Tuning a minibinder against a Methanofollis KaiC-like domain

The binder covers a surface of helices, loops and short stretches of strand on a KaiC-like domain-containing protein from Methanofollis, where nonpolar side chains lie among charged ones. Every structure and outcome here comes from computational prediction, and none is measured.

Target sequence: MEREDRRSTGLVGLDLALEGGIPKGAVILVVGNPLNGLDLFARQFWQIEEEKSDGGTYLILDGDPLEGMIDVREKKLGQFGDLMQGERVVVDSLSTLILDHGLDAALDLIRQAQDYARREGANVLCTLYEGLHSPIEEIRLFRAADGYFELRQQIDGSEVQRKMGIFKMKGLDLPNQLVPYNITAEGLELSTTKRVV

Starting binder, 87 residues: SLDPRSERPFIYIDYRRRRSPNARVRLRYTVGIRPASSSSALSPVEEVPTVFRSLAELFRYLERRFPGAEVDVRDSRGQVGRYRLRR

Predicted complex (target, then binder):
């Protein structure tokens, strides 16, 4: 995979773990919840300015839209593809879409997102809630996606440790990596120390 | 710079936002080169004048110039990591 075909996630540590960023044209599923920064990750990705774009698209099902987001709670699934514009698209959340319309409908949306992303050289990020879907559903989603990231939280003694897992990224030969991160007043911050000995 | 192997580039990422509260975030990446003979982390750094739009562009430049070198990576909030460039 050529490095020049990558797009920044907005998080330097994640970009470094991905050897420059996510491949353009990829659809990424990100699993987490609000307590581990899923919403912040999605918003930070969407807010990055592209050089020659008027902006990305944030399709919101899960809550009231912030300025610039598109409320899709009352829209038909067949309209979602036509709403996608720009290089950075978010679907928040794919989990709610699965609950409302079933897994096959969500898999169809992933295919629409892949077609859009490939055609426009864009990236689509879809959020999923951890623990909400069956293992069979998770396997089918994992198979369909170009990338699959998980935000994880662990208790280690008296401390909460947060790590992002990069479990799939089509076109990159990655070991399974766990990248530590923090939630700060300014948003989600990934930090990776990749030492060469 | 007399010896490419005596120089150790570091990446300084200037993560600046030009915004109202809802404005987009603009990313830019710059490169500083510290001579290997420097005895201090505070020694002067030669800044490459090119501004890169992505880490991928930055790494391509560095790998051509300093194959196999180690790169220190920093952003406006501190040390991010260290990476070995491709040969």
């Amino acid at each position: 995979m050529e490095r020049e075909d990558r797009r920044s996630t907005g998080l330097v540590g994640l970009d470094l773990a991905l050897e420059g960023g996510i491949p353009k044209g990829a659809v990424i599923l990100v699993v987490g919840n609000p307590l581990n920064g899923l919403d912040l990750f999605a918003r930070q990705f969407w807010q990055i300015e592209e050089e020659k774009s008027d902006g990305g698209t944030y399709l919101i099902l899960d809550g009231d839209p912030l300025e610039g987001m598109i409320d899709v709670r009352e829209k038909k699934l067949g309209q979602f593809g036509d709403l996608m514009q720009g290089e950075r698209v978010v679907v928040d959340s794919l989990s709610t879409l699965i609950l409302d319309h079933g897994l096959d409908a969500a898999l169809d949306l992933i295919r629409q997102a892949q077609d859009y992303a490939r055609r426009e050289g864009a990236n689509v990020l879809c959020t999923l809630y951890e623990g909400l879907h069956s293992p069979i559903e998770e396997i089918r989603l994992f198979r369909a996606a170009d990338g699959y990231f998980e935000l994880r939280q662990q208790i280690d003694g008296s401390e909460v440790q947060r790590k992002m897992g990069i479990f799939k990224m089509k076109g990159l030969d990655l070991p399974n990596q766990l990248v530590p991160y923090n939630i700060t007043a300014e948003g989600l911050e990934l930090s990776t120390t990749k030492r060469v000995v | 710079s007399l010896d490419p192997r005596s120089e150790r580039p570091f990446i300084y990422i200037d993560y600046r936002r030009r915004r109202s509260p809802n404005a987009r975030v603009r990313l830019r990446y710059t490169v500083g080169i510290r001579p290997a003979s420097s005895s201090s982390a505070l020694s002067p750094v030669e800044e490459v004048p090119t501004v890169f739009r992505s880490l991928a562009e930055l790494f391509r430049y560095l790998e051509r110039r300093f194959p196999g070198a180690e790169v220190d990576v920093r952003d406006s909030r501190g040390q991010v990591g260290r990476y070995r460039l491709r040969r």

Each trial mutates the reference, meaning the best design so far. Target residues are always marked as such; all others belong to the binder.

Problem 1. Which direction does predicted affinity move with V25N and L55Y?

Solution. Downward, so the starting design remains the reference. V25 in strand 2 makes backbone hydrogen bonds with target Q47 and E49, while L55 in helix 1 rests against target D15 and L16. The variant cannot be placed reliably, so its contacts are unknown. A polar asparagine may suit the strand poorly, or tyrosine may be too bulky for leucine's place.

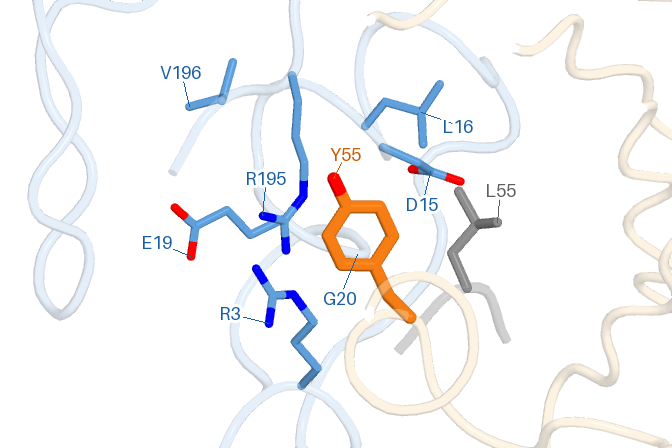
L55Y near target D15, L16 and E19, with the old side chain gray, the new one orange and target residues blue. Throughout, dashed lines are the polar contacts of just the one model drawn; the text counts only contacts that most of the models share.

Problem 2. Give a verdict on R53W with L55K: is predicted binding tighter, looser or the same?

Solution. Looser, and both are discarded. Loop residue R53 only grazes target E51, whereas L55 lies against target D15 and L16. Again no dependable binding arrangement emerges. Putting a charge beside the target's leucine is a plausible cost, though the tryptophan could also contribute.

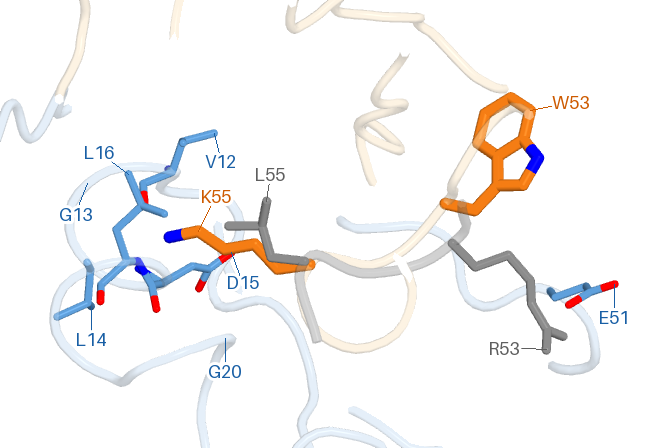
L55K and R53W, with the variant laid onto the earlier design's pose, near target D15, L16 and E51.

Problem 3. What are V80R and Y83R likely to do to binding?

Solution. Little or nothing, by prediction, so the reference stands. These strand 4 residues originally touch target V12 and L16, respectively. The binder shifts, with R80 making a backbone hydrogen bond to target S191 and R83 leaning on target E19. New hydrogen bonds from Y15 and L27 may offset the lost salt bridge between R77 and target E189.

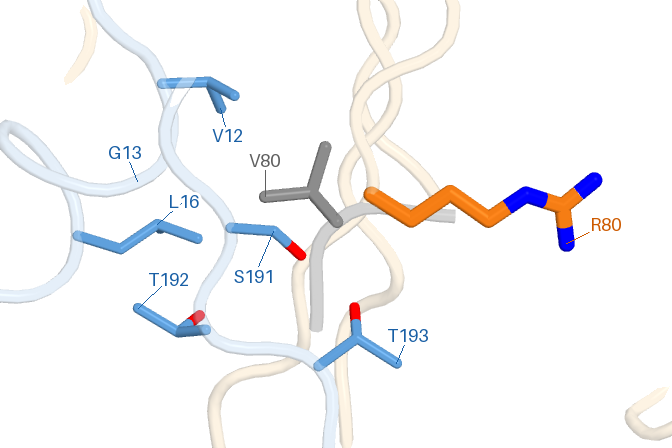
V80R with target V12, L16 and S191.

Problem 4. Would you keep the N22K and V25I variant or drop it?

Solution. Keep it; predicted binding improves, and it becomes the reference. I25 retains valine's backbone bonds and adds side-chain contact with target Q44, Q47 and I48. Loop position 22 gives up its contact with target E67, while R17 gains a hydrogen bond to the backbone of target L188. Isoleucine favors strands as valine does, and its extra carbon probably fills space, although neither mutation is tested alone.

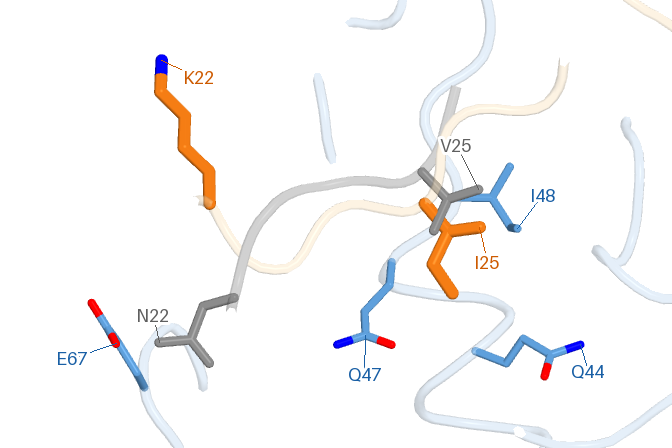
V25I and N22K with target Q44, Q47, I48 and E67.

Problem 5. Do L55M and R60Y bring a predicted gain in affinity?

Solution. No, it is about unchanged, and neither is carried forward. M55 keeps leucine's contacts and also reaches target V12 and G20. Further along helix 1, Y60 still touches target E4 but cannot form arginine's salt bridge. The effects may cancel. Beside the tyrosine and lysine variants, this suggests that position 55 prefers a medium-sized nonpolar side chain.

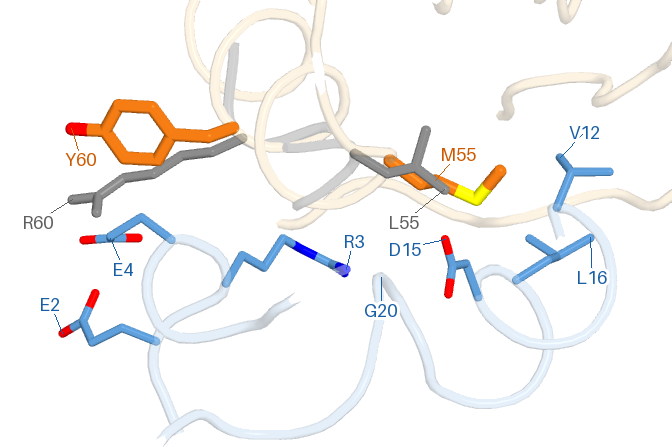
L55M and R60Y with target E4, V12, D15, L16 and G20.

Problem 6. Which way does modelled affinity move with R17L and I25K?

Solution. Downward, leaving the reference in place. R17 in strand 1 hydrogen-bonds to target Q44 and the backbone of target G10 and L188, which a leucine side chain cannot do. Lysine brings a charge where I25 nestles against target I48. Either could hurt, but the variant's placement is too uncertain to show new contacts.

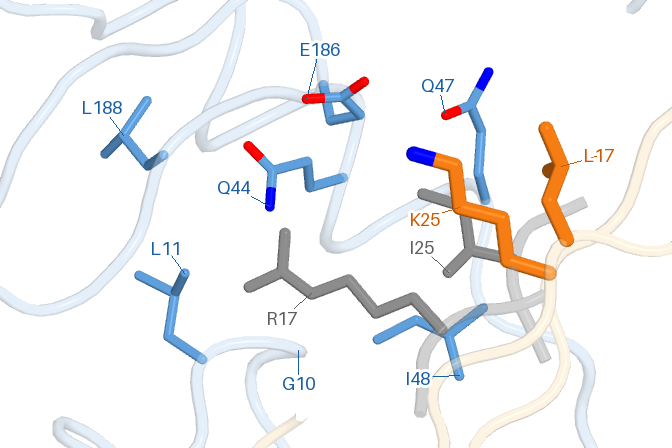
I25K and R17L with target G10, Q44, Q47, I48 and L188.

Problem 7. Give a verdict on F66Y with R82V: tighter, looser or the same predicted binding?

Solution. Much tighter, and this is the new reference. Loop position 66 has no lasting target contact before or after. In strand 4, R82 skims target R195, while V82 lightly brushes target L16, R195 and V197. Elsewhere, Y15 and R19 gain hydrogen bonds to target G10 and Q47, respectively, and R60 loses its salt bridge to target E4. Removing a positive charge near a target arginine may relieve repulsion, but the paired mutations leave the credit unassigned.

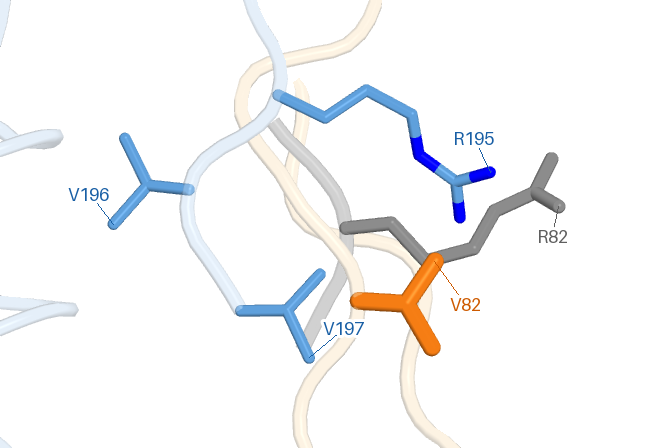
R82V with target R195, V196 and V197.

Problem 8. What are A23H and R77Y expected to do to binding?

Solution. Likely nothing much, so neither is kept. A23 in strand 2 scarcely reaches target Q47, and H23 makes a backbone hydrogen bond to it. In a loop, Y77 preserves arginine's contact with target E189 and T192, replacing the salt bridge with a hydrogen bond. The exchanges appear roughly even.

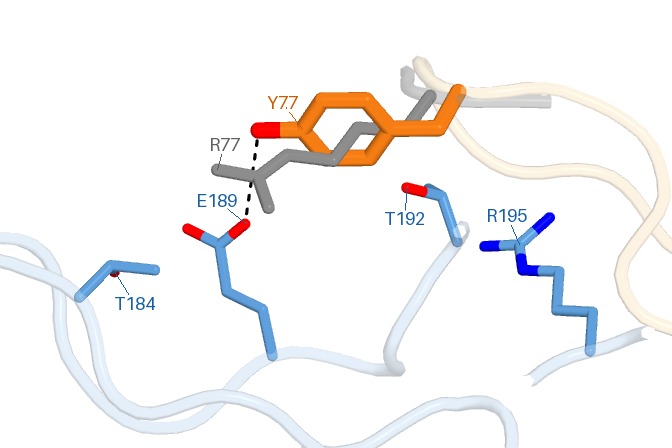
R77Y with target E189 and T192.

Problem 9. Would you keep or drop the variant with E7D and L58V?

Solution. Keep it as the reference; computed binding improves. Neither loop position 7 nor helix 1 position 58 holds a consistent target contact, before or after. S20 gains a hydrogen bond to target E49, and L55 loses touch with target V12. The contacts do not clearly explain the improvement.

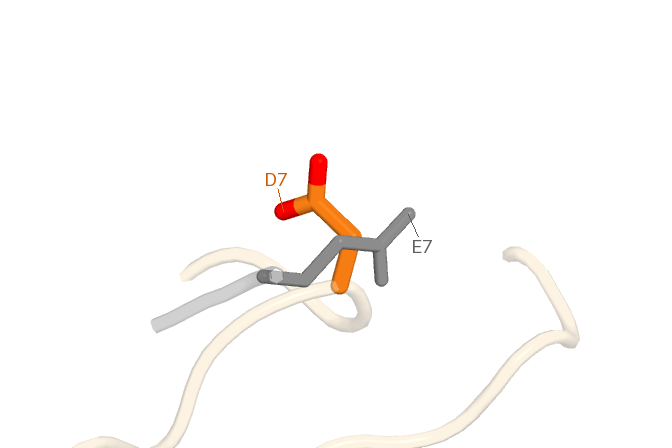
E7D, with the old binder laid onto the new pose and no target residue close enough to draw.

Problem 10. Are R17F and A23T predicted to be a gain-of-affinity pair?

Solution. No, predicted affinity falls sharply, and the pair is rejected. R17 has its hydrogen bonds to target G10, Q44 and L188, plus a salt bridge with target E189; F17 merely grazes target G10. T23 makes a backbone bond to target Q47, as histidine did without evident harm. Losing arginine's polar network is the likelier cause, consistent with the leucine variant.

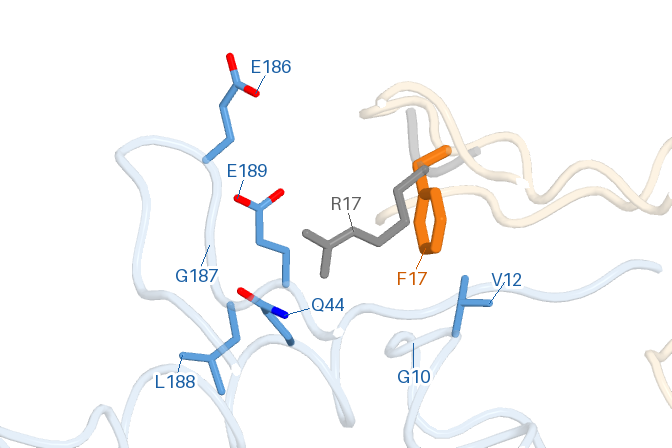
R17F with target G10, Q44, L188 and E189.

Problem 11. In which direction do L27N and E63A move computed affinity?

Solution. Steeply downward, so the reference stays. L27 in strand 2 lies against target G10 and I48, and asparagine trades that for a hydrogen bond to target S8. In helix 1, A63 gives up the salt bridge to target R3, and neighboring R64 loses its own to target E2. The new hydrogen bond probably cannot repay the lost nonpolar contact and charge pairing.

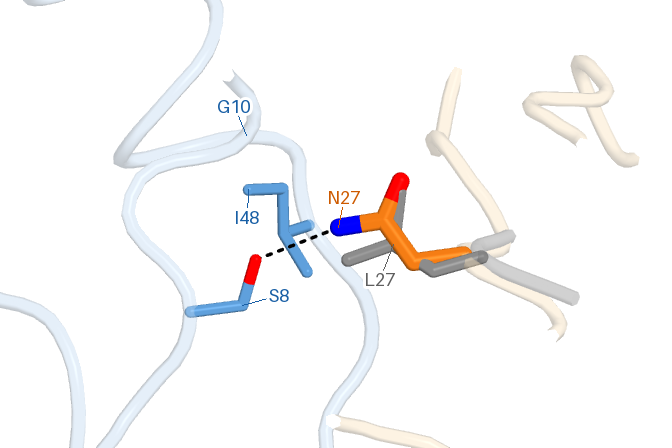
L27N with target S8, G10 and I48.

Problem 12. What is the verdict on Q79R with V80R: tighter, looser or the same in the prediction?

Solution. Far looser, and neither is retained. Loop position 79 swaps a hydrogen bond to target R195 for a salt bridge with target E189. V80 sits against target V12 and L190 and pairs its backbone with target V196; R80 instead makes a backbone bond to target T192. The binder shifts, and R17 loses its bonds to the target backbone. V80R is tolerated in trial 3, so the difference may lie in its partner mutation or in valine now having more contacts to lose.

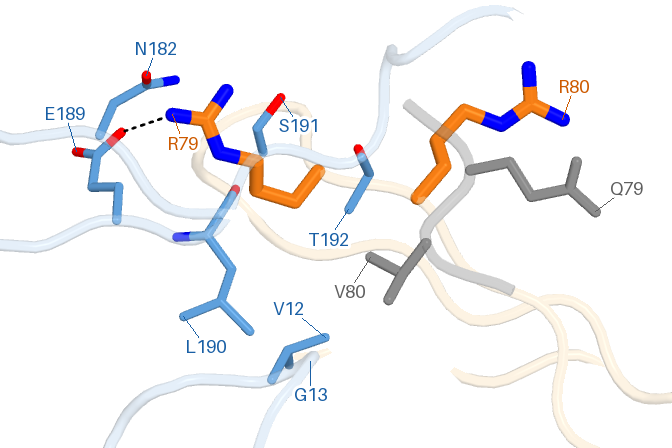
V80R and Q79R with target V12, E189, L190 and T192.

Problem 13. What are S1A and I25P likely to do to modelled binding?

Solution. Likely diminish it greatly, so both are set aside. Position 1, in a loop, has no stable target contact either way. P25 keeps the backbone bond with target E49 but loses the one with target Q47, along with contact to target Q44 and I48. Proline lacks a backbone amide hydrogen, which probably disrupts this pairing. R19 and S20 also lose their hydrogen bonds to that stretch.

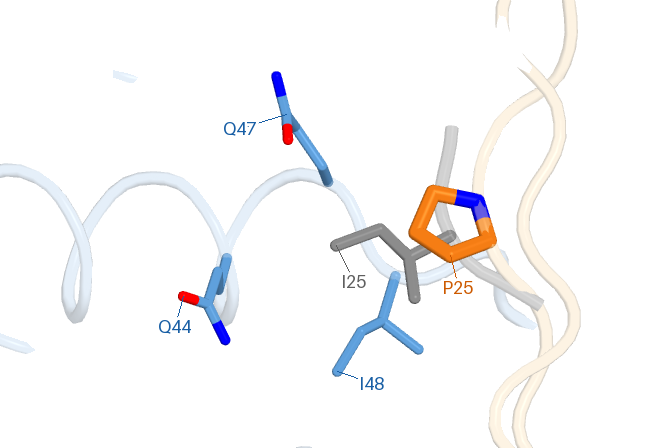
I25P with target Q44, Q47 and I48.

Problem 14. Would you keep the R60K and Y83I variant or drop it?

Solution. Drop it; predicted binding suffers badly. R60 hydrogen-bonds to the backbone of target R3 and E4 and pairs with target D5, whereas K60 forms a salt bridge with target E4. Y83 hydrogen-bonds to target R3 and E19 and covers target L16, which I83 hardly reaches. Earlier variants with Y60 or R83 hold level, so neither original residue is proven essential. Losing both sets of hydrogen bonds together may be what costs so much.

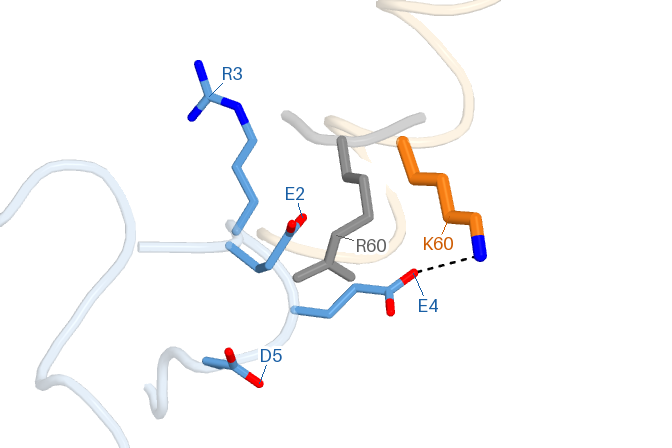
R60K with target R3, E4 and D5.

Problem 15. Does R26P with V82D raise the expected affinity?

Solution. No, it lowers it, and the reference is unchanged. R26 in strand 2 forms a salt bridge with target E49, which proline only brushes. Position 82 trades a glancing contact with target V197 for one with target L16. R19 and S20 again lose their hydrogen bonds, suggesting that proline disturbs the neighboring strand, though a charge at 82 may also be unwelcome.

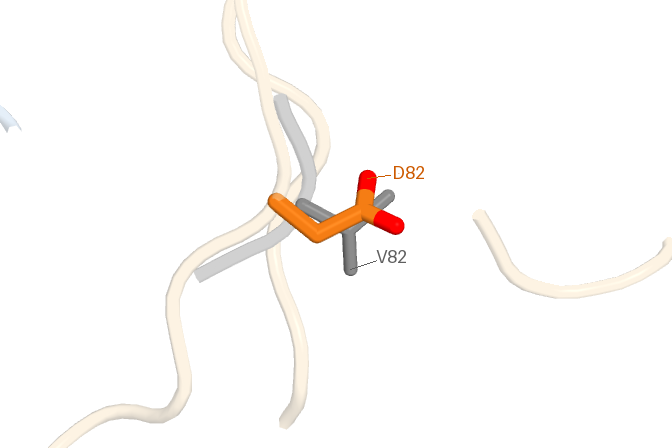
V82D, with no target residue near enough to be drawn.

Problem 16. Where does predicted affinity go with E63D and R77Q?

Solution. Downward, so neither is adopted. D63 keeps the salt bridge with target R3, but R64 loses its own with target E2. Neutral Q77 cannot form arginine's salt bridge to target E189 and makes only faint contact with target T192. Tyrosine maintains contact with both in trial 8, so reach may matter here as much as charge, though the shorter D63 could share the blame.

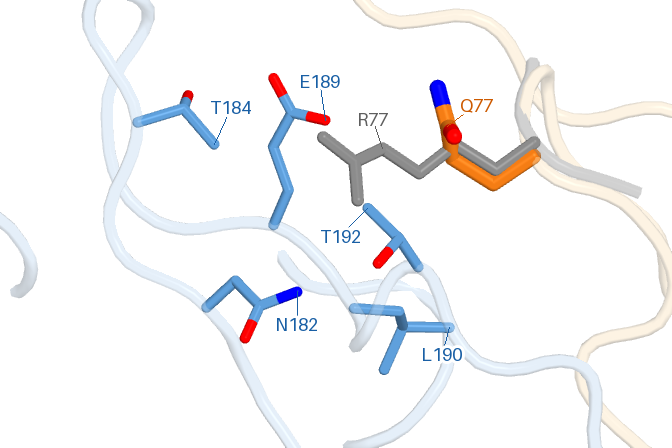
R77Q with target E189 and T192.

The best design overall comes from trial 9. It carries E7D, N22K, V25I, L58V, F66Y and R82V, has a confidently modelled interface, and is predicted to bind far better than the start.

Final sequence: SLDPRSDRPFIYIDYRRRRSPKARIRLRYTVGIRPASSSSALSPVEEVPTVFRSLAEVFRYLERRYPGAEVDVRDSRGQVGVYRLRR

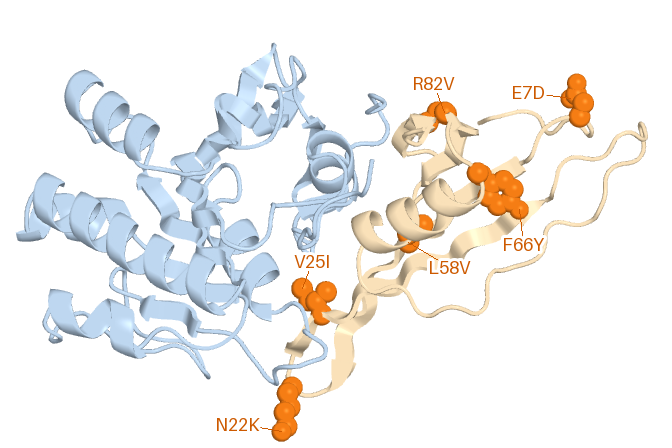
The final complex, with the target pale blue, the binder pale orange and side chains that differ from the start as orange spheres.

The predictions favor nonpolar side chains at several sites: isoleucine at 25 and leucine at 27 against target I48, leucine or methionine at 55 against target L16, and valine at 80 against target V12 and L190. They also favor a neutral residue at 82, near target R195, although every such preference is inferred from paired mutations.

Around these, the favored polar side chains have long reach: R17 for target G10, Q44, L188 and E189, R26 for target E49, and arginine or tyrosine at 77 for target E189. R60, E63, R64 and Y83 engage the target's charged N-terminal stretch. The changes to avoid, by prediction, are proline in strand 2, polar or charged replacements at 25, 27 and 55, nonpolar replacements at 17, and arginines at 79 and 80 together.